# Nanobody variants against a Streptomyces alpha/beta fold hydrolase

The target is an alpha/beta fold hydrolase from Streptomyces.

Target sequence: MAFYVTQGNGSTIVLDSGGGEDSSQWKDIVPRLHAATGATVITYDRAGLGKSDVVPGAWKVESAVSNLKAGLKKLGVTKDVTLVSHSQAGEIANYLAQDNPEMLSGAVLVDANLPQFFTDEEIPRLVAGTQPEVDAAKRDPEKPENRQLISTAEGFAAAHQAFHKVVWPASVPVTVMVSERTPFARSPEDAQRWRDAAAAFAQEAPNRTLVTAKGTSHEVPTDRPDLVIKEIEAAFAAQQ

Starting nanobody, numbered sequentially along its chain: EVQLVESGGGLVQAGGSLRLSCVASGIDLSTTLPAWYRQPPGNERDWVATIYKDNTQYGDSVKGRFTVSRDNAKNTLYLQMNSLEPEDTATYYCWDYNNNIWGQGTLVTVSS

All structures and binding outcomes here are computed predictions, not experimental measurements.

## 1. Design L33V

The binder's Leu33, in CDR1, rests against Pro31 and His34 on a target helix. L33V shortens it by one carbon.

By the model's reckoning, the variant is a stronger binder than the starting design, and it becomes the current lead. Val33 keeps only the Pro31 contact. Elsewhere, binder Trp47 gains a backbone hydrogen bond to target Gln7 and binder Thr50 meets target Ala35, while binder Tyr37 and Asn55 lose some packing. The smaller side chain may let the nanobody settle differently.

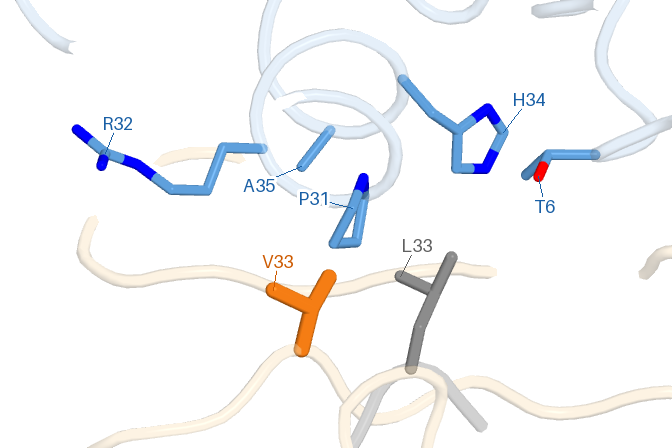
L33V, with the old side chain gray, the new one orange, and target residues including Pro31 and His34 blue. The close-ups each come from a single predicted structure, whose polar contacts are dashed; the discussion ignores those that don't recur across predictions.

## 2. Design Q57Y

Gln57, in CDR2, hydrogen-bonds to the target's Ala35 backbone and lies against Ala35, Thr37 and Gly38, where the helix ends. Q57Y substitutes an aromatic ring.

As a result, predicted affinity falls steeply. No reliable binding pose emerges, perhaps because the rigid ring cannot fit where the amide does.

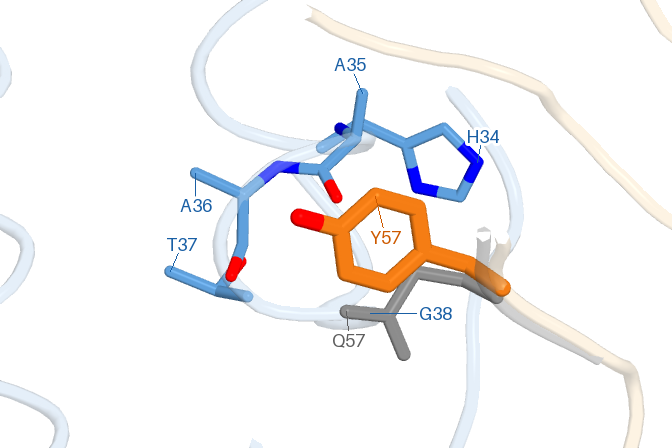
Q57Y, overlaid on the lead's pose near target Ala35 and Gly38.

## 3. Design T50S+N98R

Thr50, in CDR2, hydrogen-bonds to target His34 and touches Ala35, while Asn98, in CDR3, has no steady partner. T50S removes a methyl group and N98R adds a positive charge.

Placed in the current lead, the pair shifts modelled binding very unfavorably, leaving the pose uncertain. Lost packing or the added charge could be responsible, but their effects cannot be separated.

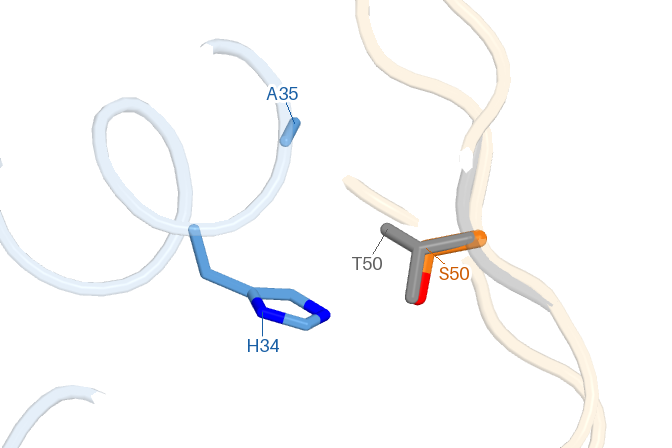
T50S, overlaid on the lead's pose near target His34 and Ala35.

## 4. Design Y52F

Tyr52, in CDR2, leans on target Arg32 and Ala35. Y52F removes only its hydroxyl.

The model rates this variant a much weaker binder than the current lead and cannot place it confidently. Since the ring remains, the polar tip probably matters beside the charged arginine.

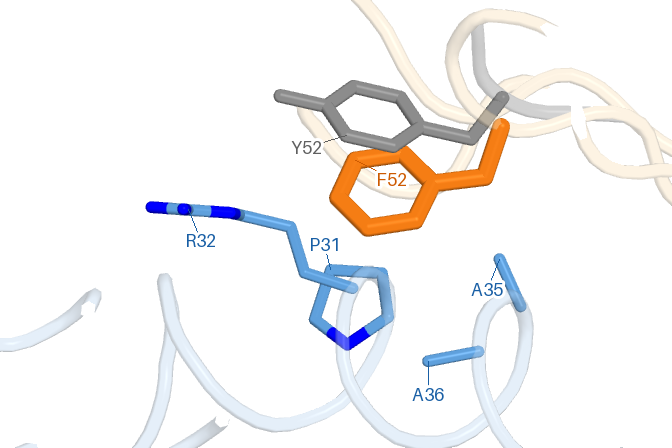
Y52F, superimposed on the lead beside target Arg32 and Ala35.

## 5. Design Y97K

Tyr97, in CDR3, covers target Val30 and Pro31. Y97K exchanges its ring for a flexible, charged chain.

With this mutation, computed affinity drops sharply and the complex is poorly defined. Lysine is probably a poor cover for this nonpolar patch.

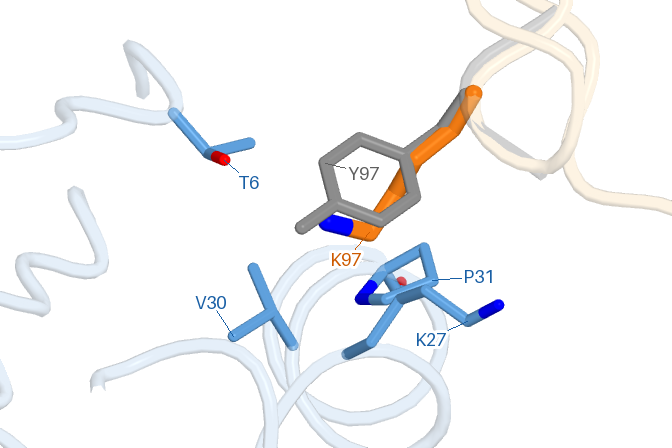
Y97K, superimposed on the lead beside target Val30 and Pro31.

## 6. Design G59N+Y97T

G59N adds a side chain to CDR2's Gly59, which only grazes target Asn9. Y97T shrinks the binder residue lying over target Val30 and Pro31.

Introduced into the current lead, these mutations move predicted binding far in the unfavorable direction. Asn59 still makes only glancing contact, and Thr97 keeps Pro31 but loses Val30. Reduced nonpolar coverage is a plausible cause, although replacing the flexible glycine may also cost something.

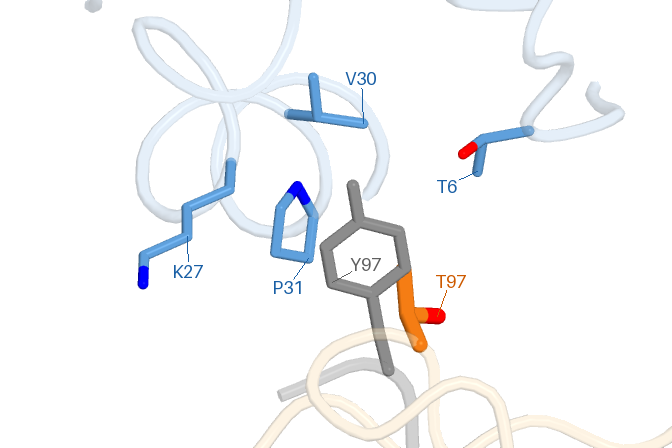
Y97T, shown with target Thr6, Lys27, Val30 and Pro31.

## 7. Design Q57F+Y97L

Q57F removes the binder amide that bonds to the target's Ala35 backbone. Y97L replaces the ring over target Val30 and Pro31 with a branched aliphatic group.

In the model's estimate, this is a far weaker binder than the current lead, with no dependable pose. Phenylalanine cannot supply the hydrogen bond and leucine lacks a flat face, so either may contribute.

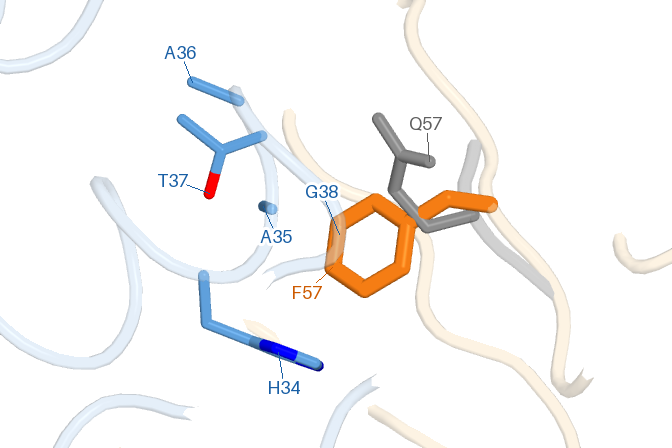
Q57F, laid onto the lead's pose near target Ala35, Thr37 and Gly38.

## 8. Design Y52M

Y52M puts a flexible thioether in place of the binder ring that contacts target Arg32 and Ala35.

Expected affinity decreases greatly as a result, and no clear pose is found. Like phenylalanine, methionine lacks the hydroxyl, suggesting that nonpolar bulk alone is insufficient here.

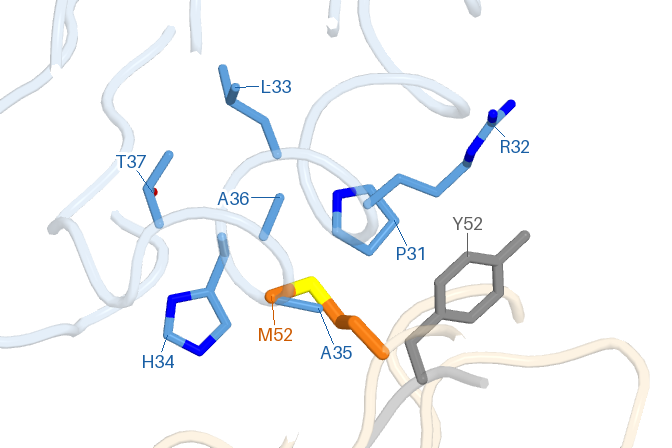
Y52M, laid onto the lead's pose along target residues Pro31 to Thr37.

## 9. Design T50H

The binder's Thr50 sits against target His34 and Ala35, hydrogen-bonded to the histidine. T50H installs a larger polar group.

In the current lead, the mutation shifts computed binding strongly for the worse and leaves the placement unresolved. Histidine can form hydrogen bonds, but its ring probably needs more room than the helix allows.

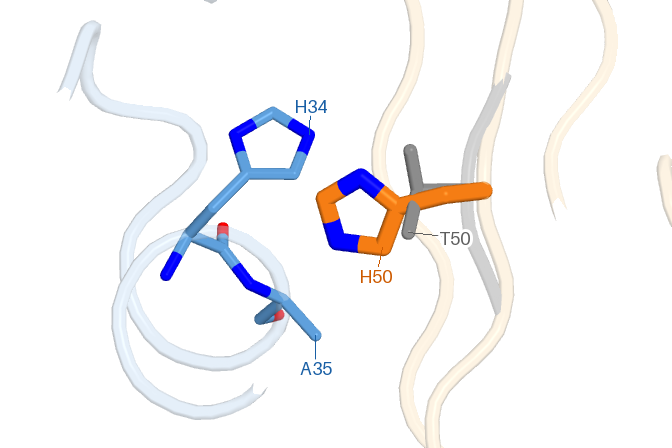
T50H, overlaid on the lead's pose beside target His34 and Ala35.

## 10. Design V33K

The binder's Val33 touches target Pro31. V33K makes it long and positively charged.

By the model's account, the variant binds much more weakly than the current lead and has no settled orientation. Lysine may crowd the proline or be repelled by the target's neighboring Arg32.

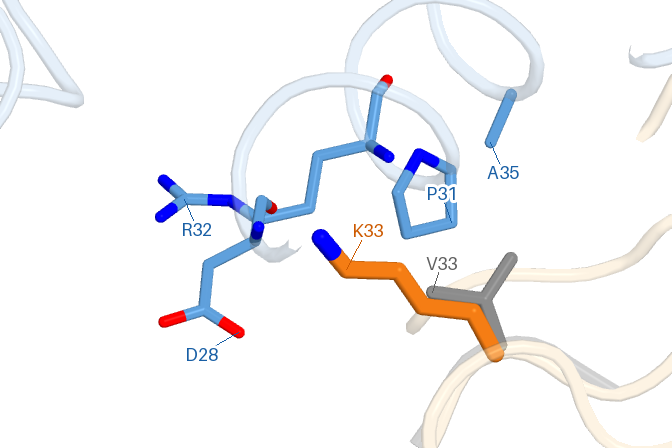
V33K, superimposed on the lead near target Pro31 and Arg32.

## 11. Design N55K+Q57N

Asn55, in CDR2, only brushes target Ala35 and Ala36, while binder Gln57 bonds to the Ala35 backbone. N55K adds reach and charge, and Q57N shortens the amide side chain.

As a result of the pair, predicted affinity rises greatly, and this design becomes the current lead. Lys55 rests on target Ala36 and forms a salt bridge with Glu233 on another target helix. Asn57 bonds to the backbones of both alanines. Binder Tyr52 trades its Ala35 contact for a hydrogen bond to target Arg32, and binder Tyr37 bonds to the target's Gln7 backbone. Charge pairing and capping of the helix end may both help, though neither mutation is tested alone.

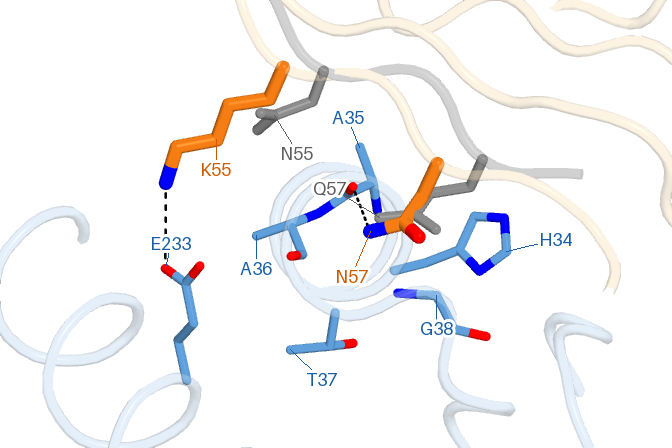
N55K+Q57N, shown with target Ala35, Ala36, Gly38 and Glu233.

## 12. Design V33L+Y97R

The binder's Val33 and Tyr97 both touch target Pro31. V33L restores the longer leucine, and Y97R introduces a positive charge.

Added to the current lead, they set modelled binding far back, with no trustworthy pose. Both may contribute, since valine outperforms leucine in design 1 and the similar Y97K fares badly alone.

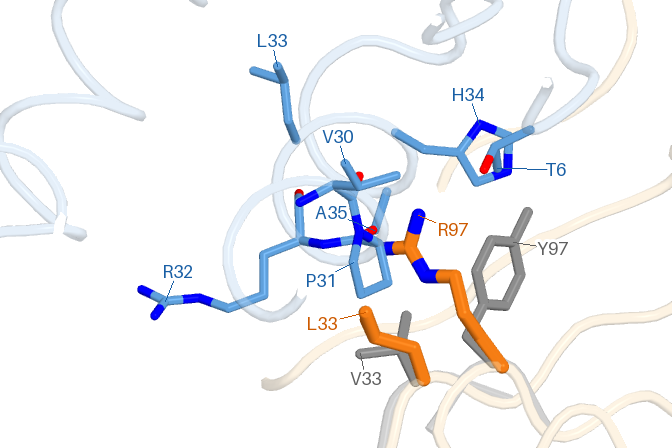
V33L+Y97R, overlaid on the lead's pose around target Val30, Pro31 and His34.

## 13. Design T50Y

T50Y keeps a hydroxyl on the binder residue that bonds to target His34 and touches Ala35, but mounts it on a large ring.

The model judges this a far weaker binder than the current lead and cannot position it reliably. The hydroxyl probably overshoots its partner while the ring crowds the helix.

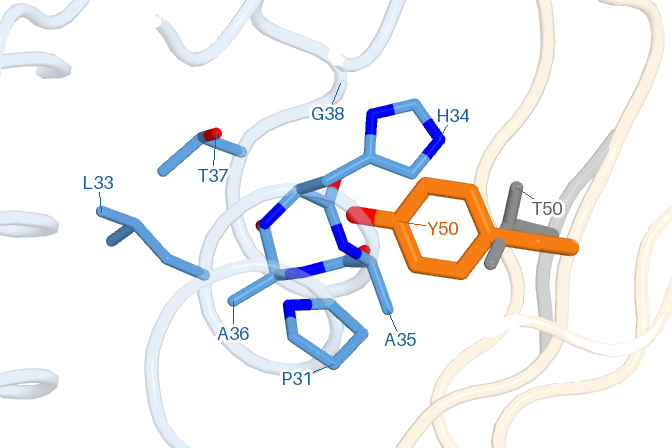
T50Y, superimposed on the lead near target Pro31, His34 and Ala35.

## 14. Design T50F+N57T

T50F replaces the binder's hydrogen-bonding partner for target His34 with a nonpolar ring. N57T removes the amide that reaches the target's Ala35 and Ala36 backbones.

Together they cause a large decrease in computed affinity, and the binding geometry becomes uncertain. Crowding at position 50 would fit the other ring substitutions, though threonine may also be too short at 57.

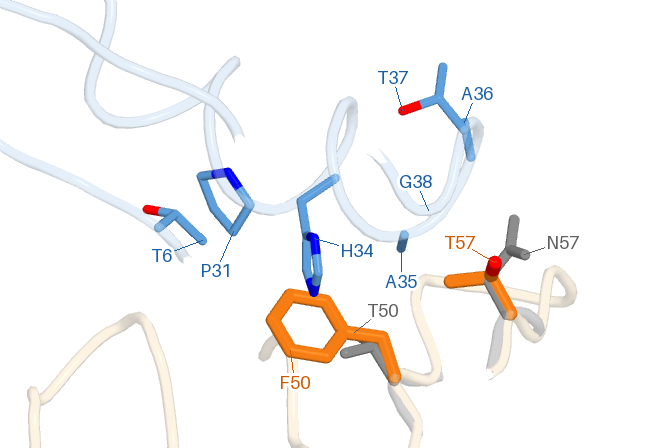
T50F+N57T, laid onto the lead's pose near target His34, Ala35 and Ala36.

## 15. Design N98D

The binder's Asn98 makes no lasting target contact. N98D gives it a negative charge with little change in shape.

Placed in the current lead, the mutation shifts predicted binding favorably and is carried forward. Asp98 forms a salt bridge with target Arg32, which binder Val33 now also touches. The pairing apparently outweighs the like charge of nearby target Asp28, along with lost contacts from binder Tyr37 to target Gln7 and binder Trp47 to target Asn9.

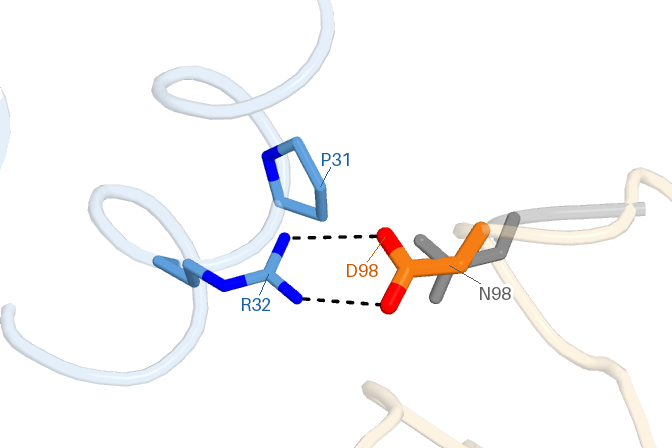
N98D, shown with target Pro31 and Arg32.

## 16. Design N57R

The binder's Asn57 now bonds to the target's Ala35 backbone and touches Gly38. N57R substitutes a long, charged hydrogen-bond donor.

By the model's reckoning, the variant is a much weaker binder than the current lead. Arg57 bonds to the backbones of target Ala35 and Ala36 but leaves Gly38. Binder Val33 loses target Arg32, Thr50 loses target Ala35, and Trp47 loses its backbone bond to target Gln7, while other contacts appear. Arginine may displace the interface, but these mixed changes do not clearly explain so large a loss.

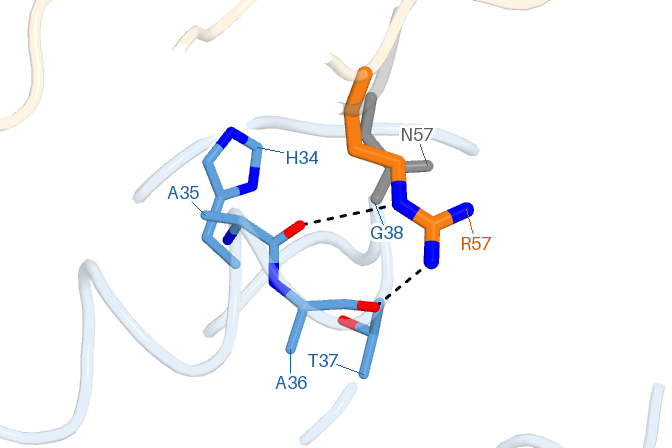
N57R, shown with target Ala35, Ala36 and Gly38.

## What the target wants from a binder

The best design is L33V+N55K+Q57N+N98D, predicted to bind far better than the start, with a confidently modelled interface.

Final sequence: EVQLVESGGGLVQAGGSLRLSCVASGIDLSTTVPAWYRQPPGNERDWVATIYKDKTNYGDSVKGRFTVSRDNAKNTLYLQMNSLEPEDTATYYCWDYDNNIWGQGTLVTVSS

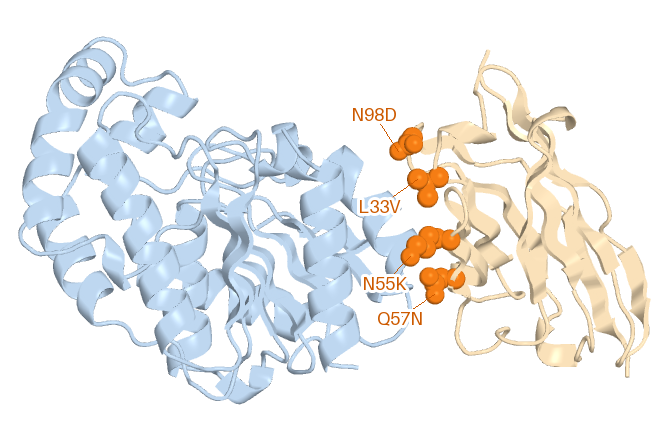
The final complex, with the target pale blue, the binder pale orange, and side chains that differ from the start as orange spheres.

The predictions favor compact side chains along the target helix from Pro31 to Ala36. In the binder, that means valine at 33, hydrogen-bonding threonine at 50, and an amide at 57 facing the backbone at the helix end. They favor tyrosine at 52, bonded to target Arg32, and at 97, which in the final complex touches target Thr6 and Pro31 and bonds to His34.

Matched charges accompany the gains: binder Asp98 faces target Arg32, and binder Lys55, introduced together with Asn57, faces target Glu233. The binder's Trp47, Tyr58 and Asp60 hold the target loop from Gln7 to Asn9, although no design tests their replacement.

The predictions disfavor rings at binder position 50, bulky residues at 57, longer side chains at 33, and replacement of either Tyr52 or Tyr97.